# Designing a minibinder for the UPF0102 protein IPK64_10445

The surface in question on the bacterial UPF0102 protein IPK64_10445 comprises a helix face, neighbouring strands and nearby loops. The binder has 64 residues. All structures and effects here come from computer prediction, not from experiment.

Target sequence: MPVPSRIAPRDHATRGAWAENLAAAVLTACGYACLDRRFRVPGGEIDLIVRRGDVLAFVEVKARSADGAAEPECFVGSGQRRRVRRAALAWLAAHPQPDVPSLRFDVVAVTHHGAEGGVDVRHLAGAF

Starting binder: MRKKWRSLRMRFPDIPIRLIIEKEYTKPPREIFEKLAEYFEESFGEDVDKEDIEVEEEVKEKEV

This is the structural model for those sequences.
Amino acid sequence: MPVPSRIAPRDHATRGAWAENLAAAVLTACGYACLDRRFRVPGGEIDLIVRRGDVLAFVEVKARSADGAAEPECFVGSGQRRRVRRAALAWLAAHPQPDVPSLRFDVVAVTHHGAEGGVDVRHLAGAF
Amino acid sequence: MRKKWRSLRMRFPDIPIRLIIEKEYTKPPREIFEKLAEYFEESFGEDVDKEDIEVEEEVKEKEV
């Protein structure tokens, strides 16, 4: 029987949305400014777009359960890489960056360990 | 050079949250969790007593 938590919800769809919110909160607490979220274009999407100093990072948030992971936390398949890069180009075209920041593609892996096992948030800078 | 991460843990409110983040972050670990707690209070209406925040730090090397 699942134990309800307002911070770490138990169902998969809710965990995905919650994981994105948690990832944004963690990155903000670490000094990143969150510039955009859930940016979508035809054939592309980015979960979070953040900036700290002269680094602009396009972030994929991966929400997963620790007991059944089929792939490594840092894995971003070639199809998803293309979708993120397509969206990143579109975002940059719509949001000029006169400072010309360094671009980075990150993963934030949010791993839920069950009702009482807690949540791991891992920021993998430059993962892809 | 292999990247190192901090493993920072917070009990909040009913579930521990562990952060595995780049060691290059310059903020003290407690400050990171205090800001996170403020975010949760604003986002979820939770009252978080800063004295309930337990911080443990462990430095780990990246395995991937």

Mutations are always in the binder, and each mutant is built on and compared with the current lead, the best design so far.

## Mutant 1

Q: The starting binder has no reliable pose, so its contacts are unknown. What comes of changing lysine 3 to arginine, proline 16 to asparagine and phenylalanine 44 to tyrosine?

A: The trio is predicted to stabilize the complex and becomes the current lead. Arg3 hydrogen-bonds to the backbone of target Ala125, and Tyr44 to target Trp18. Asn16 pairs its backbone with target Val119. Proline lacks a backbone NH, so its removal plausibly helps strand pairing.

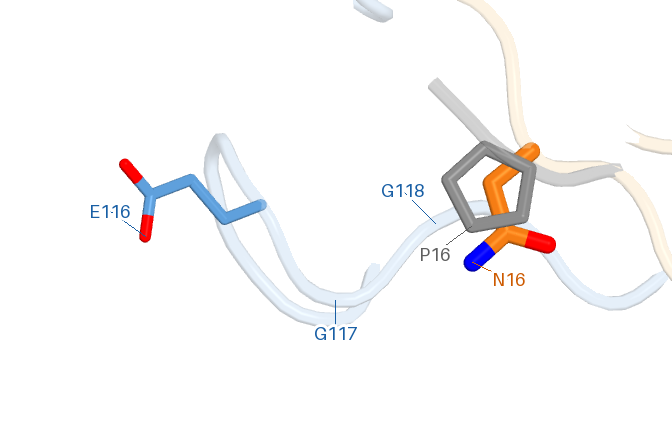
Proline 16 to asparagine near target Gly117 and Gly118, with the old side chain gray, the new one orange and the target blue. Only one of the repeated predictions is pictured each time, with dashes for its possible hydrogen bonds; the text follows the consensus of the predictions, so the two can differ.

## Mutant 2

Q: Isoleucine 15 to valine, glutamate 22 to proline and tyrosine 25 to aspartate replace residues that respectively graze target Arg6, graze Ala125 and lie against Arg52. What follows?

A: Predicted stability rises, and all three carry forward. Val15 has no lasting contact, Pro22 rests on target His123, and Asp25 forms a salt bridge with target Arg52. That charge pairing may contribute.

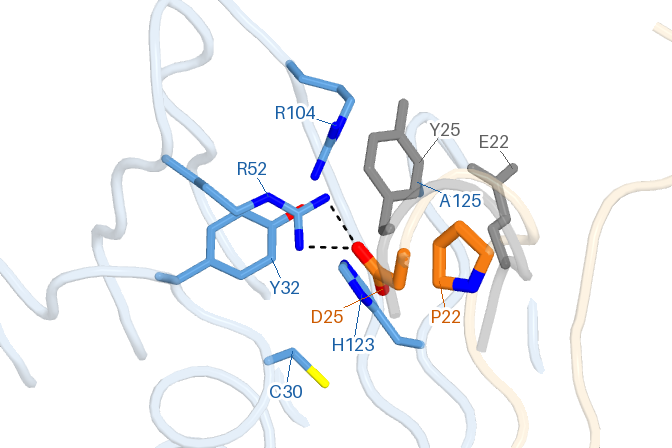
Tyrosine 25 to aspartate and glutamate 22 to proline, with target Arg52 and His123.

## Mutant 3

Q: What about leucine 36 to arginine, tyrosine 44 to leucine and glutamate 46 to leucine? The helical Leu36 covers target Ala25, Val26 and Ala29, Tyr44 bonds to target Trp18, and Glu46 has no regular partner.

A: This mutant is predicted to destabilize the complex greatly and is dropped. No reliable pose remains, perhaps because a charge meets a nonpolar patch while a hydrogen bond disappears.

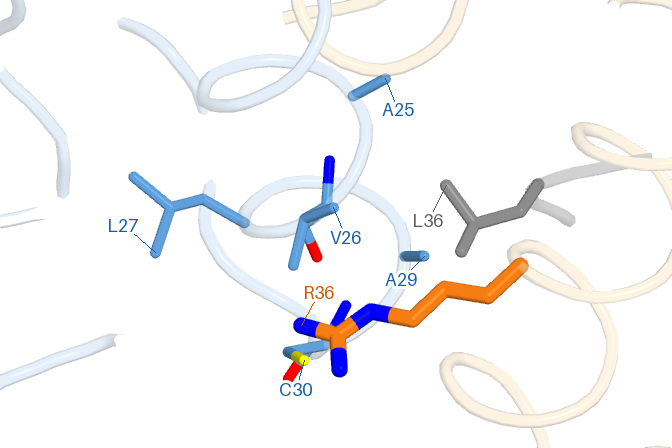
Leucine 36 to arginine, overlaid on the earlier pose by target Ala25, Val26 and Ala29.

## Mutant 4

Q: Isoleucine 17, in the binder's second strand, only brushes target Val119. Does isoleucine 17 to leucine matter?

A: Predicted stability is essentially unchanged, so isoleucine stays. Leu17 sits against target Val119, but binder Asn16 leaves target Gly118, possibly an even trade.

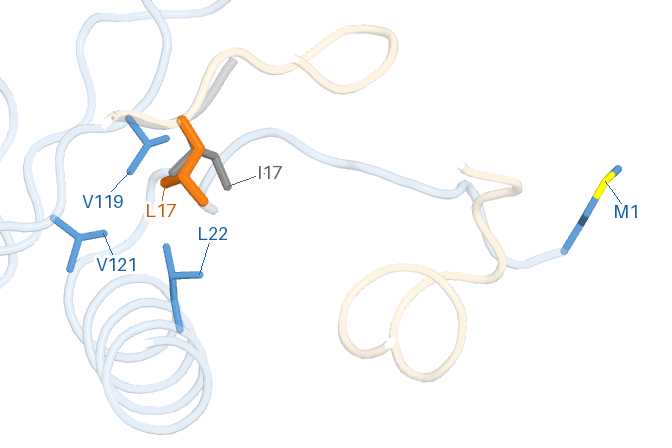
Isoleucine 17 to leucine beside target Val119 and Val121.

## Mutant 5

Q: Consider aspartate 14 to glutamate, isoleucine 20 to valine and leucine 36 to valine. Asp14 has no partner, Ile20 lies on target Asp120 and Arg122, and Leu36 covers the target helix. Which way does this go?

A: The set is predicted to destabilize the complex and is discarded. Glu14 skims target Val3 and Ile7, Val20 loses Asp120, and Val36 reaches only Val26. The shorter valines probably cover too little.

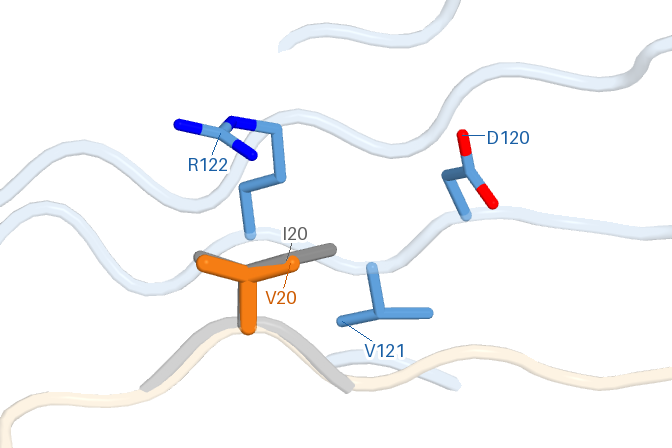
Isoleucine 20 to valine near target Asp120 and Arg122.

## Mutant 6

Q: Phenylalanine 33, in the binder's helix, makes no consistent target contact. What does phenylalanine 33 to tyrosine do?

A: It is predicted to stabilize the complex and is kept. Tyr33 also stays clear of the target, and small shifts elsewhere do not explain the gain.

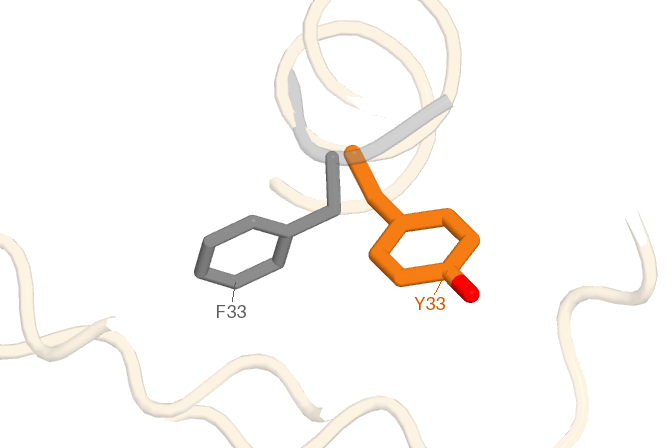
Phenylalanine 33 to tyrosine, with no target residue near enough to draw.

## Mutant 7

Q: Arg18 forms a salt bridge with target Asp120 but sits near Arg122, which Ile20 touches. Glu46 now pairs with target Arg6, and Glu54 is free. How do arginine 18 to isoleucine, isoleucine 20 to leucine, glutamate 46 to isoleucine and glutamate 54 to aspartate fare?

A: Together they are predicted to stabilize the complex, giving a new lead. Both salt bridges go, but positions 18 and 20 keep their backbone bonds, and binder Trp5 and Val64 gain contacts. Relieving the repulsion with target Arg122 may help.

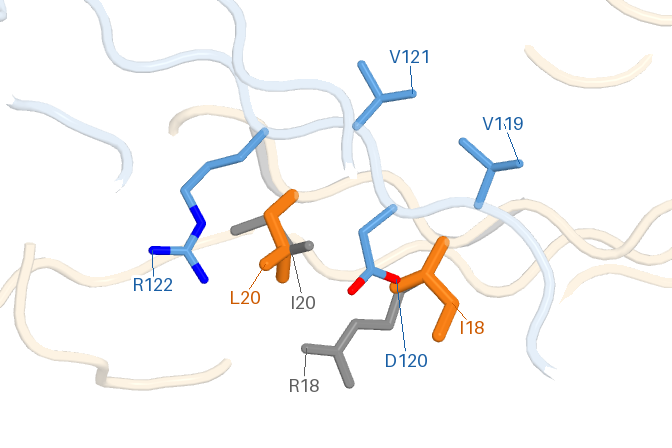
Isoleucine 20 to leucine and arginine 18 to isoleucine along target Val119 to Arg122.

## Mutant 8

Q: Ile18 holds target Val119 and Val121 through its backbone. What happens with isoleucine 18 to methionine?

A: The prediction hardly moves, and the current lead stands. Met18 keeps those bonds and adds contact with target Asp120, suggesting that the backbone matters more here.

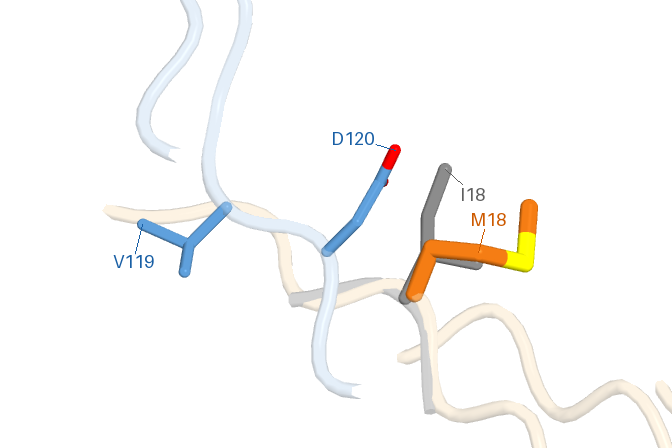
Isoleucine 18 to methionine beside target Val119 and Asp120.

## Mutant 9

Q: Lys27, in a loop, lies across target Ala29 and Cys30. What is the effect of lysine 27 to leucine?

A: Leucine is predicted to destabilize the complex, so lysine stays. Leu27 touches only target Cys30, while binder Ile32 and Tyr39 lose target Ala29 and Leu22. The binder's helix seems to sit less snugly.

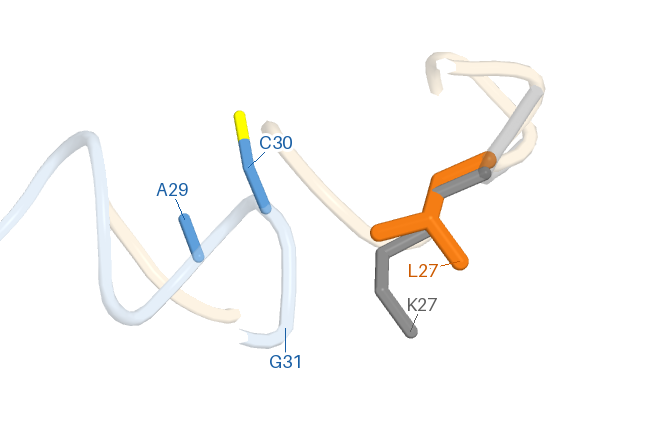
Lysine 27 to leucine near target Ala29 and Cys30.

## Mutant 10

Q: Take arginine 3 to histidine, isoleucine 17 to glutamine, leucine 20 to alanine and proline 22 to glutamate. The originals contact target Ala125, Val119, Arg122 and His123, respectively. What results?

A: Severe destabilization is predicted, and the mutant is set aside. It has no dependable pose, plausibly because several contacts along one target strand weaken at once.

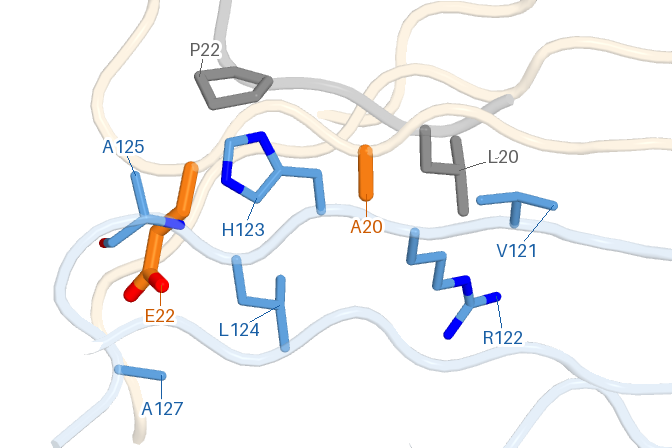
Leucine 20 to alanine and proline 22 to glutamate along target Val121 to Ala125.

## Mutant 11

Q: Ile18 pairs with the target strand, Leu19 touches target Val26 and Val121, Leu36 covers the target helix, and Ser43 is free. What of isoleucine 18 to leucine, leucine 19 to arginine, leucine 36 to alanine and serine 43 to proline?

A: These are predicted to destabilize the complex sharply, and none survives. The pose becomes uncertain. A buried charge, lost bulk and a helix-breaking proline are all possible causes.

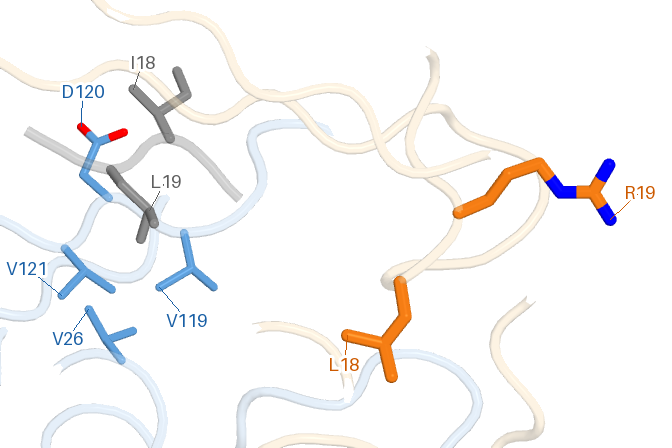
Isoleucine 18 to leucine and leucine 19 to arginine, overlaid on the earlier pose by target Val26 and Val121.

## Mutant 12

Q: Trp5 spans target Arg122 to Leu124, Lys23 has no partner, and Lys62 sits near the like-charged target Arg122. Where do tryptophan 5 to phenylalanine, lysine 23 to proline and lysine 62 to leucine take us?

A: They are predicted to stabilize the complex and enter the current lead. Phe5 rests on target Leu124, which Leu62 grazes. The pose shifts, with binder Asp14 replacing Ile18 as backbone partner of target Val119. Reduced repulsion and the new strand alignment may both help.

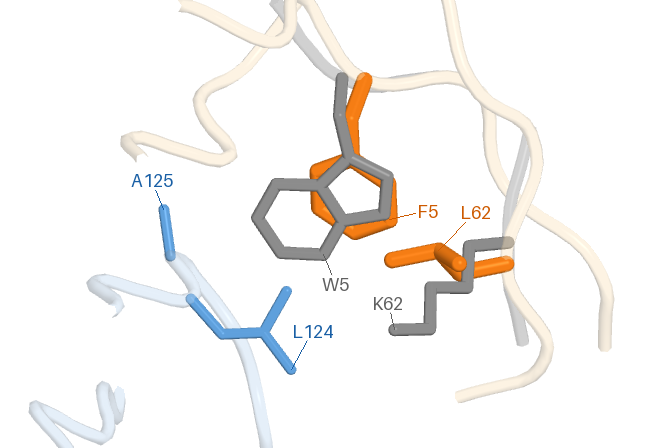
Tryptophan 5 to phenylalanine and lysine 62 to leucine by target Leu124, with the old binder overlaid on the new pose.

## Mutant 13

Q: Leu19 now touches target Cys30, Leu36 covers Val26 and Ala29, and Gly45 bonds to Arg6 through its backbone. What follows leucine 19 to alanine, leucine 36 to lysine and glycine 45 to histidine?

A: Predicted stability falls steeply, and the lead is unchanged. No trustworthy pose emerges. Once again, a charge at position 36 is a suspect.

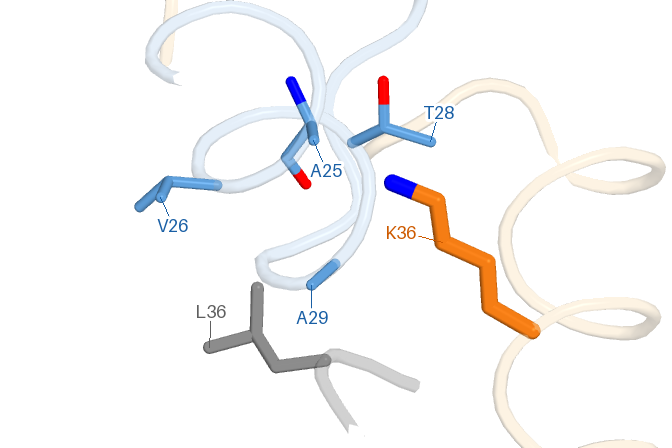
Leucine 36 to lysine, overlaid on the earlier pose by target Val26 and Ala29.

## Mutant 14

Q: Tyr39, in the binder's helix, leans on target Ala25. How much does tyrosine 39 to phenylalanine change?

A: It is predicted to destabilize the complex greatly, so tyrosine remains. Phe39 touches more of the target (Asn21, Leu22 and Ala25), but binder Leu20 loses its backbone bond to target Ala125. The contacts leave the hydroxyl's role unexplained.

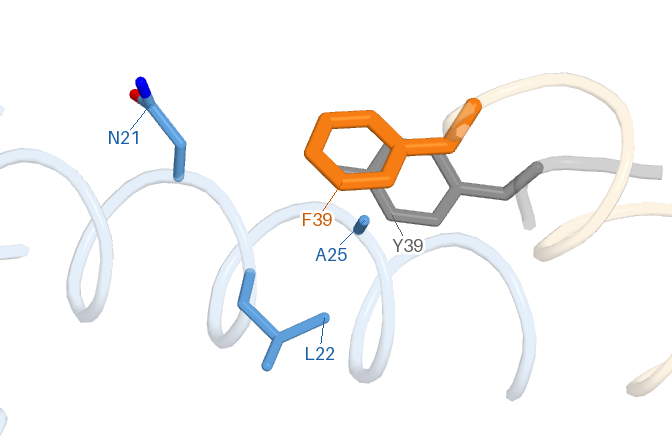
Tyrosine 39 to phenylalanine beside target Asn21, Leu22 and Ala25.

## Mutant 15

Q: Glu24 is free, Lys27 touches target Cys30, and Leu36 covers target Val26 and Ala29. How about glutamate 24 to aspartate, lysine 27 to valine and leucine 36 to methionine?

A: The predicted effect is about neutral, and the mutations are not adopted. Val27 only skims target Cys30 and Arg52, while Met36 covers Ala25, Val26 and Ala29. Methionine apparently supplies enough nonpolar reach.

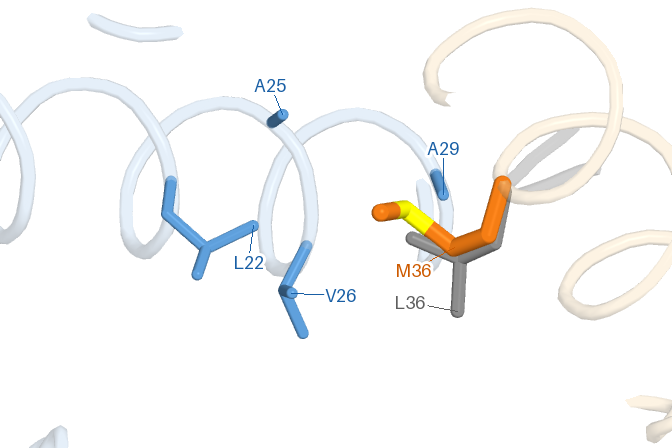
Leucine 36 to methionine over target Ala25, Val26 and Ala29.

## Mutant 16

Q: What do isoleucine 17 to valine, isoleucine 18 to glutamate, leucine 19 to asparagine and phenylalanine 40 to alanine bring? The first three residues contact target Val26, Cys30 and Val121 to His123, and Phe40 meets target Ile7 and Leu22.

A: They are predicted to destabilize the complex severely and are abandoned. The pose can no longer be trusted, probably because so much nonpolar surface is removed.

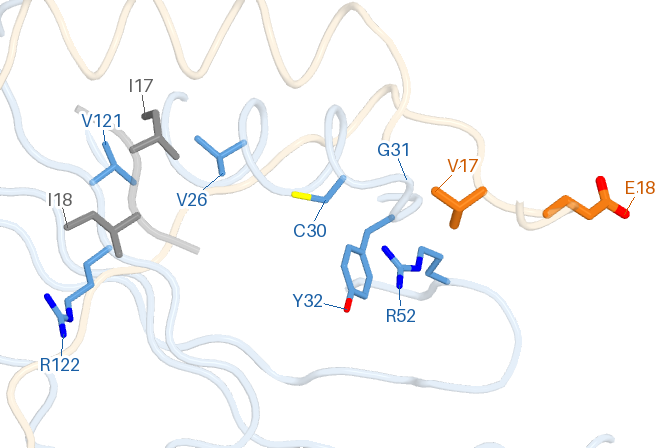
Isoleucine 18 to glutamate and isoleucine 17 to valine, overlaid on the earlier pose by target Val26, Val121 and Arg122.

## Mutant 17

Q: Arg9 brushes target Glu71, Asp14 contacts target Ser5 and Val119, and Tyr39 leans on target Ala25. What is the verdict on arginine 9 to glutamate, aspartate 14 to glutamate and tyrosine 39 to alanine?

A: A large destabilization is predicted, so the current lead holds. The pose moves, neither glutamate finds a partner, and Ala39 scarcely reaches target Ala25. Losing the ring may contribute, though it is not tested alone.

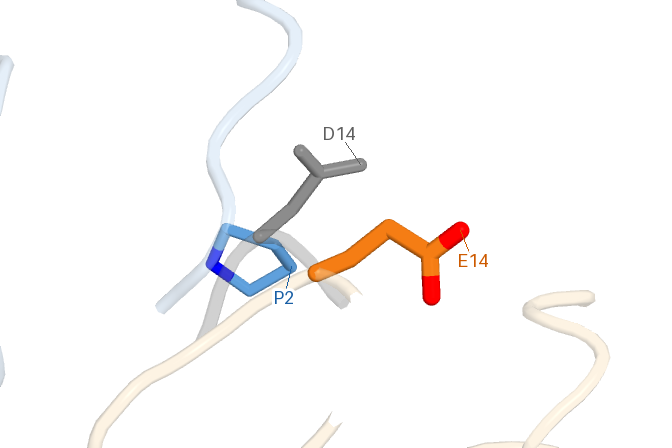
Aspartate 14 to glutamate near target Pro2, with the old binder overlaid on the new pose.

## What the target wants

The best design is mutant 12, which has a confidently modelled interface and is predicted to form a far more stable complex than the start.

Final binder: MRRKFRSLRMRFPDVNIILLIPPEDTKPPREIYEKLAEYFEESYGIDVDKEDIDVEEEVKELEV

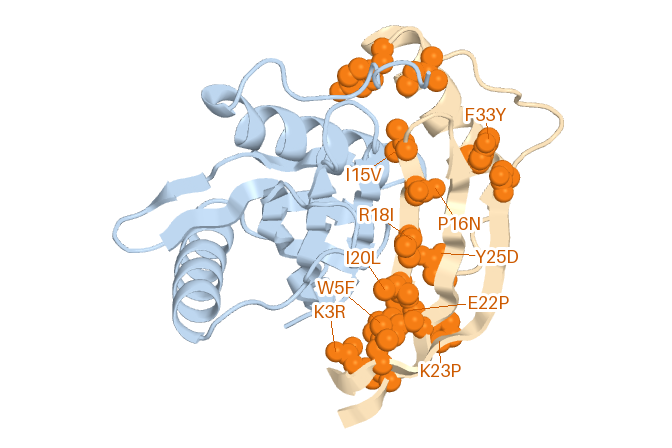
The final complex, with the target pale blue, the binder pale orange and side chains that differ from the start as orange spheres.

The predictions favor a binder that pairs its backbone with target Val119 to Ala125 through positions 14, 16, 18 and 20. Nonpolar side chains at 17 and 19 meet target Val26, Cys30 and Val121, while those at 5, 18 and 20 cover target Arg122 and Leu124.

On the target helix, they favor isoleucine at binder position 32, leucine or methionine at 36, tyrosine at 39 and phenylalanine at 40. Binder Asp25 pairs with target Arg52, and binder Tyr44 hydrogen-bonds to target Trp18. Tyrosine at 33 helps without touching the target.

The predictions disfavor phenylalanine at 39 and leucine at 27, each tested alone. On evidence from combined mutations only, they also argue against small or charged residues at 19 and 36, and against positive charge near target Arg122.